# Design review of a minibinder against a TfoX family protein

The target is a TfoX family protein from Sphingobacteriaceae, possibly a single domain of it.

Target sequence: MKRMYDLQMADRIRELLVDHEDVIEKMMFNGLCFMVDDKMLICVTNDDLLCRIGEASAAEELGKGTCRQMIMRGRASKHFVYVPIEAAAHEKDLKYWVGLCLNFNPQAESSKRNK

Starting binder: PSPLERRLDRFAGEMSPEALEKFRRILSRGFSPEVRRELEEEAARVRNPTELYRVMRKFAEQA

Modelled complex:
Amino acid sequence: MKRMYDLQMADRIRELLVDHEDVIEKMMFNGLCFMVDDKMLICVTNDDLLCRIGEASAAEELGKGTCRQMIMRGRASKHFVYVPIEAAAHEKDLKYWVGLCLNFNPQAESSKRNK
Amino acid sequence: PSPLERRLDRFAGEMSPEALEKFRRILSRGFSPEVRRELEEEAARVRNPTELYRVMRKFAEQA
């Protein structure tokens, strides 16, 4: 199997999520997606983190120019941003992005939409 | 092989080689029969590497 995501970044995220009991890992979009409470939290590819941080946080972070908007089928996602993996190289920076994801997660819609 | 060793083998392509080596070193430690039984029971229920990290952290603290 060719590697579909940054293995070390995945390990670092696993360490941050060890205290969450409802974590599922899914291979999606050529990367590894972490689901918390049946909601997509964060995905890891070889180049980027896809962070579900909500509309307010996404707008704020995009304004800083440190991440990119997610575009899907020609439509911009308001809740998601792409962060280059090198931007989370330091542990404090990874904790920042994972923290934004975790803060939004209770408000996020379930991957099954009705659950 | 034990349930935990099977989980390590199953997840070998999903975790870094460094993480796998760390976990194998923890498993090579001596545990009491009671602690080892508990470890193997928890390992049998592990579904993904994140759950494996939780189990390994718990037992690394006890060894």

Every structure and binding outcome described here is a computational prediction, not a measurement.

Round 1. P49A, in the binder's fourth helix, leaves predicted affinity about level. Proline rests against target R14 and E25, while alanine keeps only the R14 contact, which suggests that touching E25 from here is dispensable. The starting binder remains the working design.

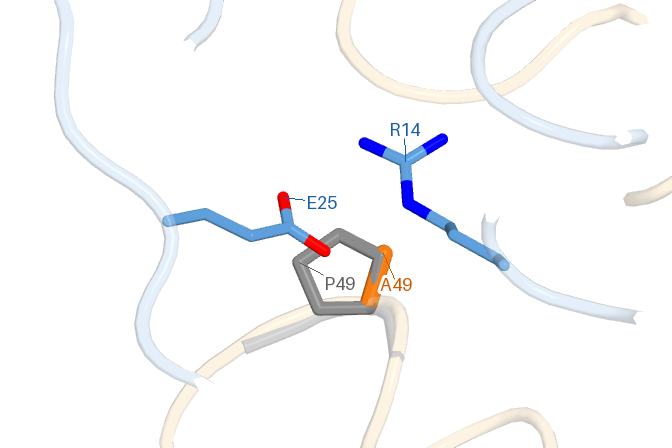
Binder P49A beside target R14 and E25, with the old side chain gray, the new one orange and target residues blue. Each close-up shows one of several predicted models, with close polar atoms joined by dashes; only those that persist from model to model count as bonds in the text.

Round 2. A19K, in the binder's second helix, comes out behind in the prediction. Alanine only grazes target D11, whereas lysine lies against it and forms a salt bridge with target E15. The charges are complementary, but pairing them may not repay the cost of restraining and partly desolvating a long side chain. A19 stays.

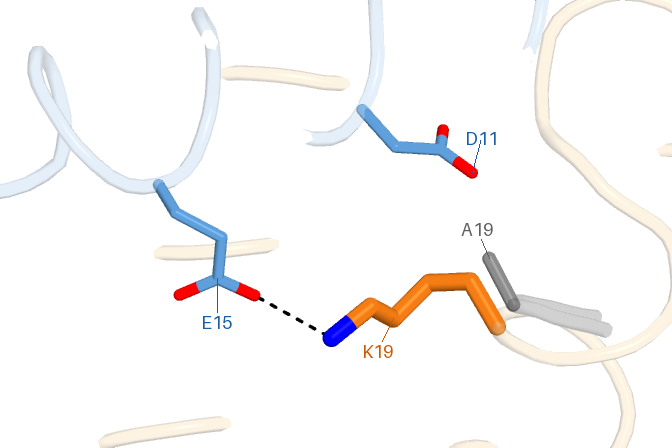
Binder A19K with target D11 and E15.

Round 3. S16T, in the loop after the first helix, and E51D, in the fourth helix, together give a predicted gain. Like serine, threonine sits against target L7 and Q8 and hydrogen-bonds to target D11 through both backbone and side chain. The shorter D51 still brushes target E21 but no longer V23, and binder E14 loses a backbone hydrogen bond to target Y5. Threonine's methyl group may stiffen the loop, but neither replacement can be credited alone. Both enter the working design.

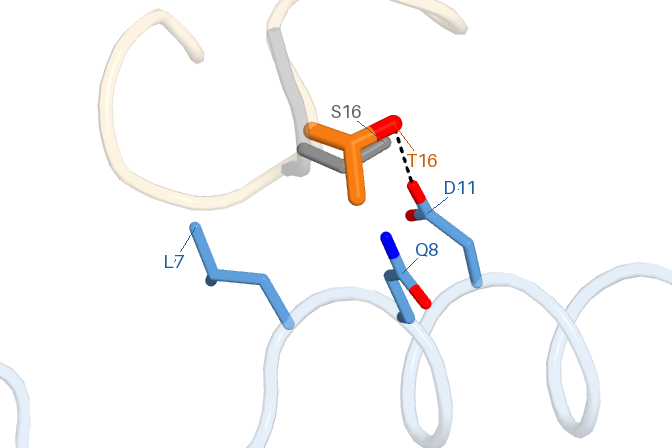
Binder S16T with target L7, Q8 and D11.

Round 4. With F23L in the binder's second helix, predicted affinity falls sharply. Neither residue has a steady contact with the target, so the interface does not explain the result. The aromatic ring may support the binder's own fold, and it is kept.

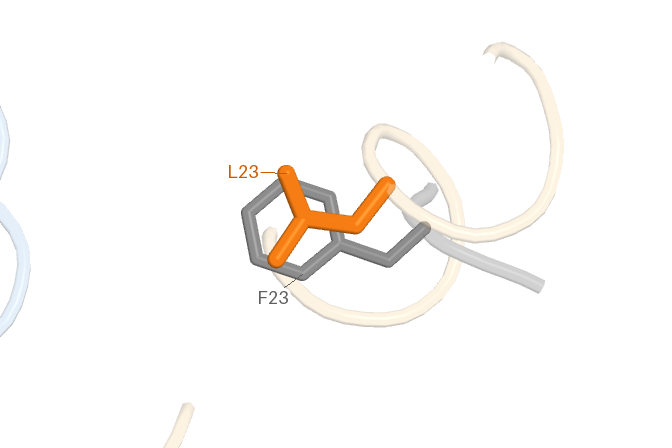
Binder F23L, with no target residue close enough to draw.

Round 5. Y53D, in the fourth helix, scores far below the working design. Tyrosine hydrogen-bonds to target D11 and lies across D11, R14 and E15; with aspartate, the binder has no reliable predicted placement. Removing a broad packing surface and putting a negative charge near two target acids probably both hurt. Y53 stays.

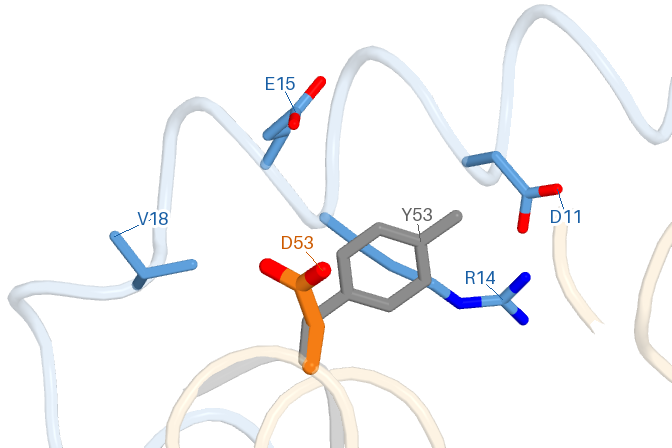
Binder Y53D laid onto the earlier design's pose, with target D11, R14, E15 and V18.

Round 6. Combining A19K with N48H, in the loop before the fourth helix, brings a large predicted loss. Binder N48 hydrogen-bonds to the backbone of target V23 and leans on target E25, but the variant cannot be placed with confidence. Histidine may fit that strand poorly, although lysine was already unfavorable alone and the two effects cannot be separated. Neither is kept.

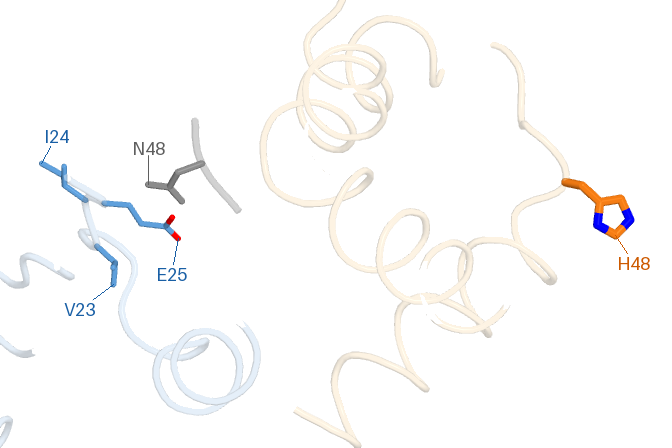
Binder N48H laid onto the earlier design's pose, with target V23, I24 and E25.

Round 7. Y53I scores about even with the working design. Isoleucine gives up the contacts with target D11 and E15 and settles against target R14 and V18. Meanwhile, binder E14 regains its backbone bond to target Y5, and binder R54 bonds to the backbone of target V18 and H20. Nonpolar packing and these bonds may make up for the lost hydroxyl. The working design is unchanged.

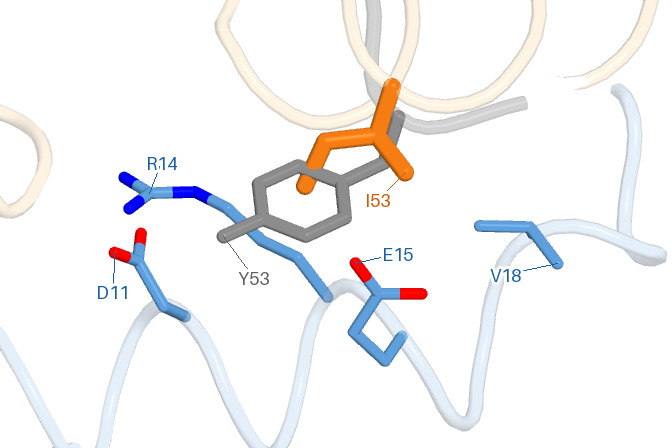
Binder Y53I with target D11, R14, E15 and V18.

Round 8. Predicted affinity falls when A19K is paired with D51Q in the fourth helix. Lysine again bridges to target E15. Where aspartate only skimmed target E21, glutamine hydrogen-bonds to the backbone of target V23, and binder R54 gains a bond to the backbone of target V18. The added polar contacts bring no net benefit, though glutamine's own effect is unknown. Both replacements are dropped.

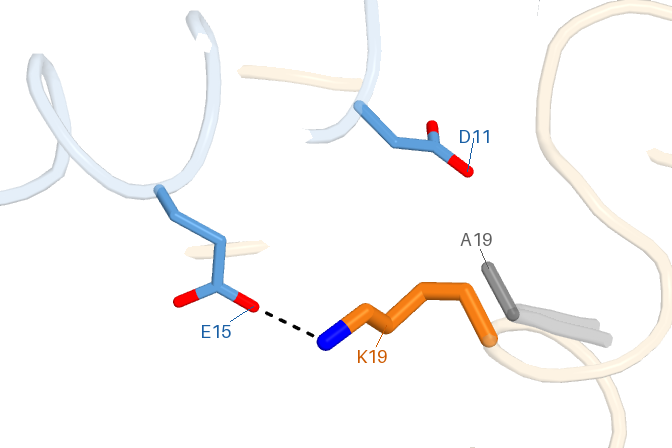
Binder A19K with target D11 and E15.

Round 9. D51E and R54E, both in the fourth helix, come out far behind in the prediction. Binder R54 had rested on target V18 and D51 had been at the edge of target E21; the variant has no dependable binding position. Charge reversal near the target's acidic loop, which includes D19 and E21, is a plausible cause, but it is not tested alone. The pair is discarded.

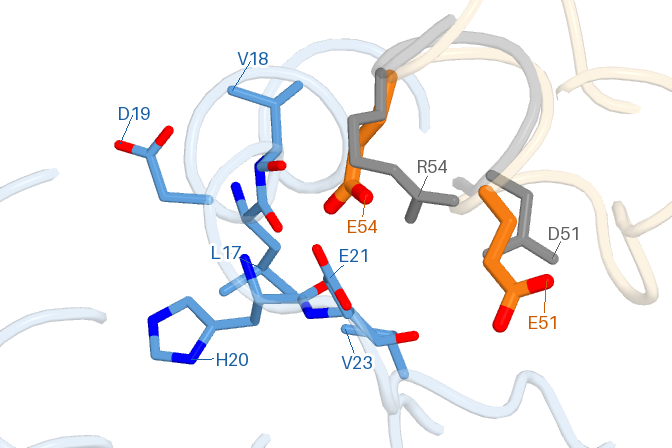
Binder R54E and D51E laid onto the earlier design's pose, with target L17, V18, D19, H20, E21 and V23.

Round 10. T50I with Y53R, also in the fourth helix, produces a steep predicted loss. Binder T50 touches target V23 and bonds to target E25 through both backbone and hydroxyl. Isoleucine keeps the backbone bond and spreads over target R14, L17, V23 and E25, but has no hydroxyl to offer. Arginine trades tyrosine's hydrogen bond for salt bridges with target D11 and E15, and lies against R14 and V18. Binder N48 also loses its bond to the target V23 backbone. Disrupted hydrogen bonding along the strand may outweigh the new contacts, and neither replacement is retained.

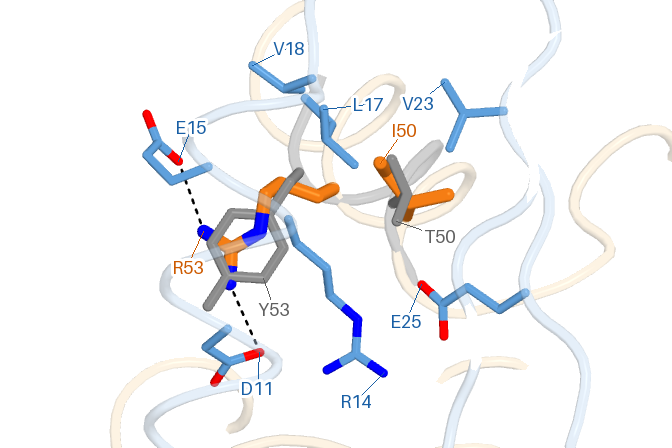
Binder T50I and Y53R with target D11, R14, E15, L17, V18, V23 and E25.

Round 11. A19K, now alone on the design carrying T16 and D51, scores far below it. The light alanine contact with target D11 again gives way to a salt bridge with target E15, while binder R54 comes off target V18. Lysine may shift how the binder sits, at a cost the bridge cannot cover. Alanine stays.

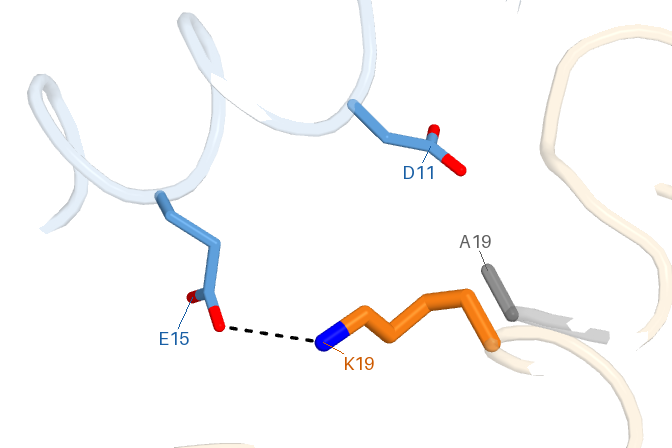
Binder A19K with target D11 and E15.

Round 12. G13R and E14L, in the binder's first helix, make little predicted difference. Arginine, like glycine, only skims target L7. Leucine preserves the backbone bond to target R14, adds one to target Y5 and removes a negative charge near target E25. Backbone bonding seems to matter more here than side-chain identity, though opposing effects could cancel. The pair is not adopted.

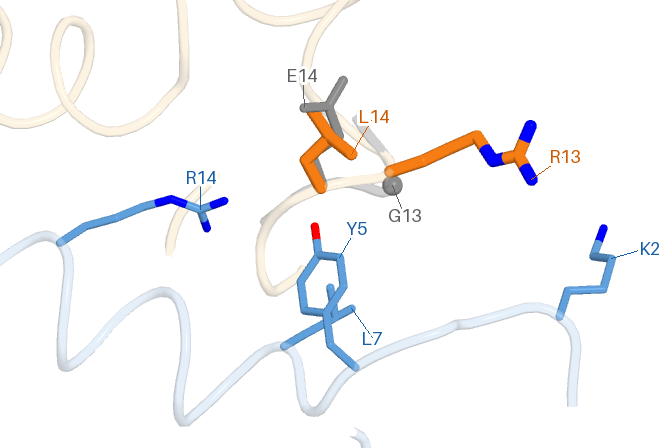
Binder E14L and G13R with target K2, Y5, L7 and R14.

Round 13. Predicted affinity drops steeply with P49Q. Proline's fit against target R14 and E25 gives way to an uncertain binding position. Since alanine is tolerated, glutamine's length or polarity is a likelier problem than the loss of the ring. P49 stays.

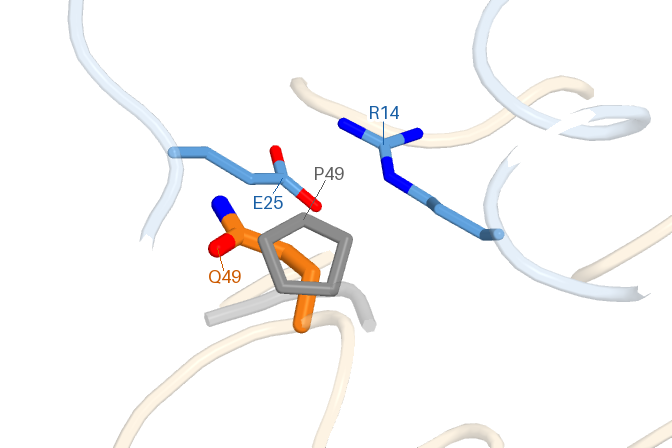
Binder P49Q with target R14 and E25.

Round 14. P49W comes out far behind in the prediction, and this complex cannot be modelled confidently either. The space that proline fills beside target R14 and E25 is probably too tight for an indole ring. The working design keeps proline.

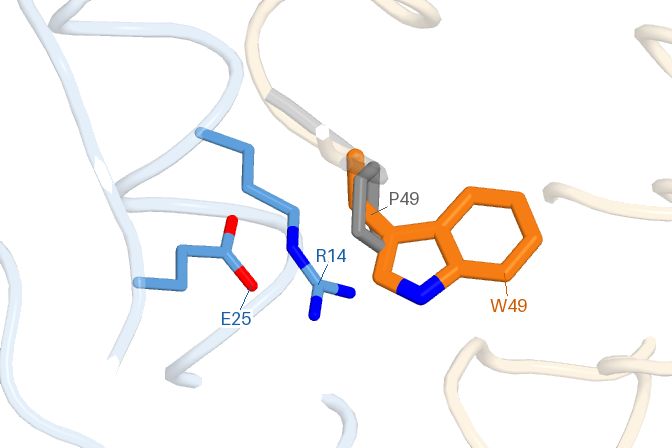
Binder P49W with target R14 and E25.

Round 15. R54M and R57M, in the fourth helix, together cause a large predicted loss. In the working design, R54 lies on target V18 and R57 has no steady target contact; the variant finds no reliable placement. Methionine retains a long flexible chain, so the missing positive charge near the target's acidic loop may be responsible. Their individual shares are unknown, and both arginines stay.

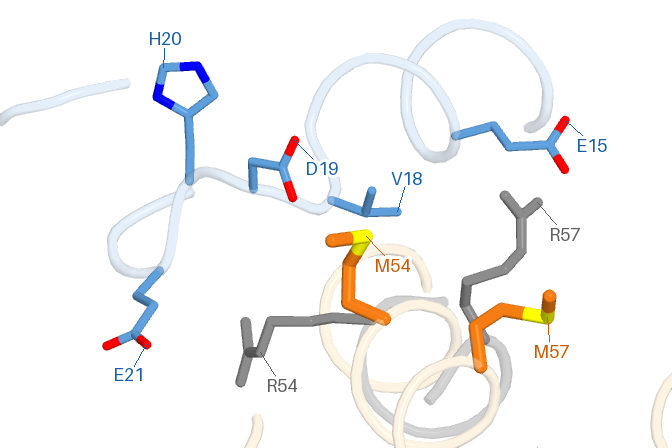
Binder R54M and R57M laid onto the earlier design's pose, with target E15, V18, D19, H20 and E21.

Round 16. G13S leaves predicted affinity essentially unchanged. Glycine brushes target L7, while serine makes a backbone hydrogen bond to target R3. That bond does not use the new hydroxyl and appears to add little, so G13 remains.

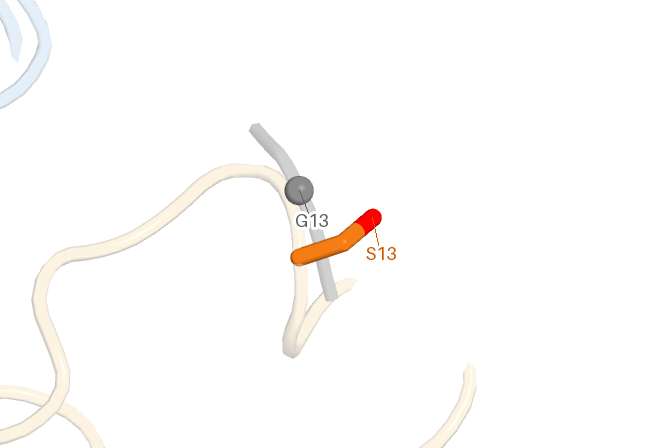
Binder G13S, with no target residue close enough to draw.

Round 17. Predicted affinity rises with L39M, in the binder's third helix. Neither side chain touches the target steadily, so direct contacts do not account for the gain. Flexible methionine may improve packing within the binder. It joins T16 and D51 in the working design.

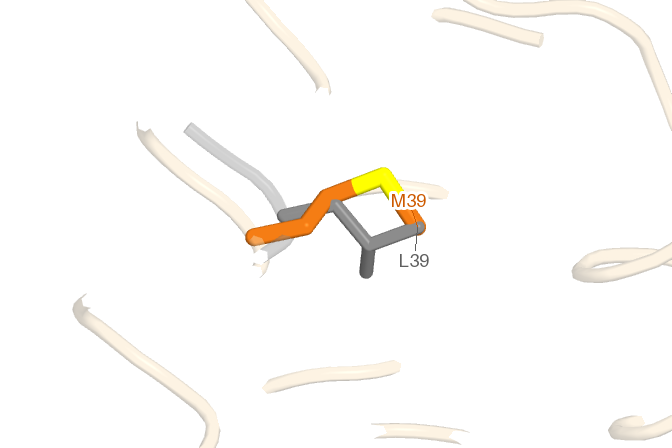
Binder L39M, with no target residue close enough to draw.

Round 18. G13L scores about level with the updated working design. Glycine now makes the backbone bond to target R3 itself, and leucine simply preserves it, as suits a position with little side-chain involvement. It is not carried forward.

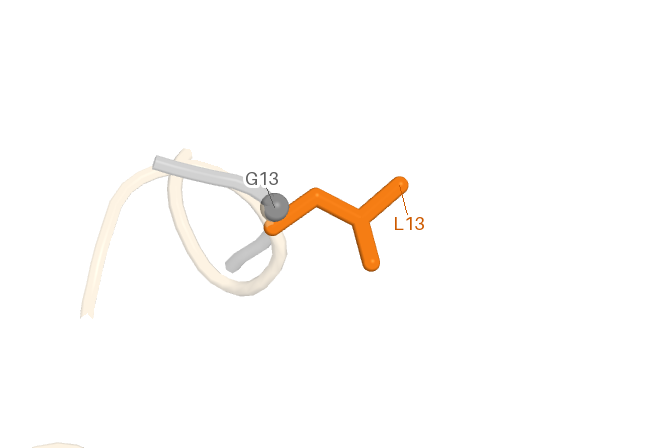
Binder G13L, with no target residue close enough to draw.

Round 19. P49N brings a large predicted loss. Asparagine touches target R14 but not E25, just as alanine does, so the contacts alone do not explain the difference. Taken with glutamine and tryptophan, the result suggests that this position needs a side chain both small and nonpolar. P49 stays.

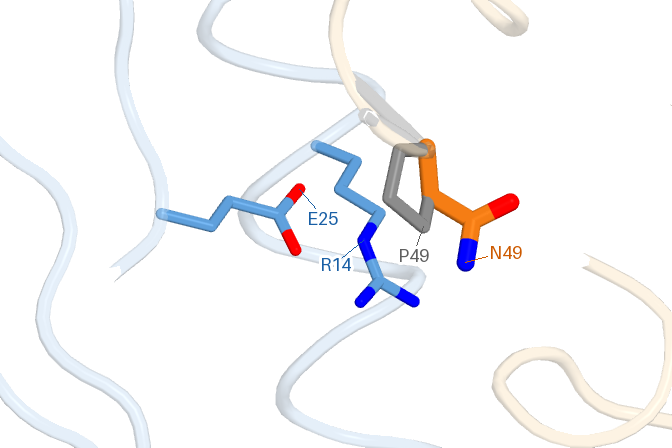
Binder P49N with target R14 and E25.

The best design overall is the one from round 17, carrying S16T, L39M and E51D. It scores far above the starting binder in the prediction, and its interface is modelled with confidence.

Final binder: PSPLERRLDRFAGEMTPEALEKFRRILSRGFSPEVRREMEEEAARVRNPTDLYRVMRKFAEQA

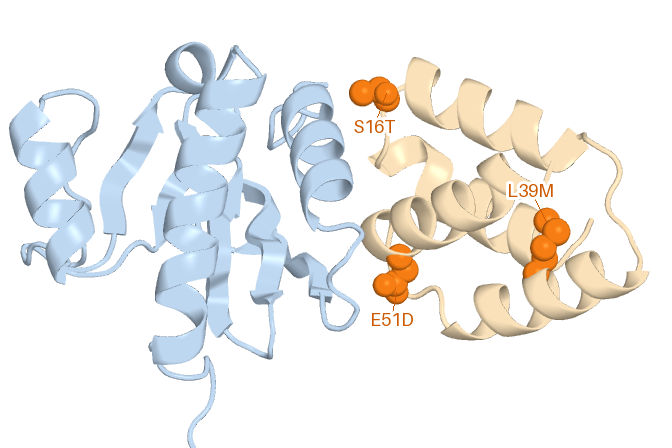
The final complex, with the target pale blue, the binder pale orange and side chains that differ from the start as orange spheres.

The predictions favor a binder that grips both the target helix running through L7 to L17 and the strand at V23 to E25. Against the helix, binder position 16 suits a small hydroxyl side chain that bonds to target D11, with threonine in the best design. Position 53 suits tyrosine or isoleucine against target R14. Positions 13 and 14 bond through their backbones to target R3 and R14 and appear tolerant of different side chains.

Along the strand, the favored arrangement is compact: binder N48 bonds to the target V23 backbone, proline or alanine fills position 49, and T50 bonds to target E25. In the final model, binder R47 also reaches the backbone of target E21 and V23. Positive charge is favored near the acidic loop, where binder R54 and R57 rest on target V18 and R57 pairs with target D19. The evidence for N48, T50, R54 and R57 comes only from combined replacements, and R47 is untested. Away from the interface, binder F23 and M39 are preferred to leucine.

The predictions argue against bulky or polar residues at binder position 49, aspartate at 53, removal of both arginines at 54 and 57, and lysine at 19, despite its salt bridge to target E15.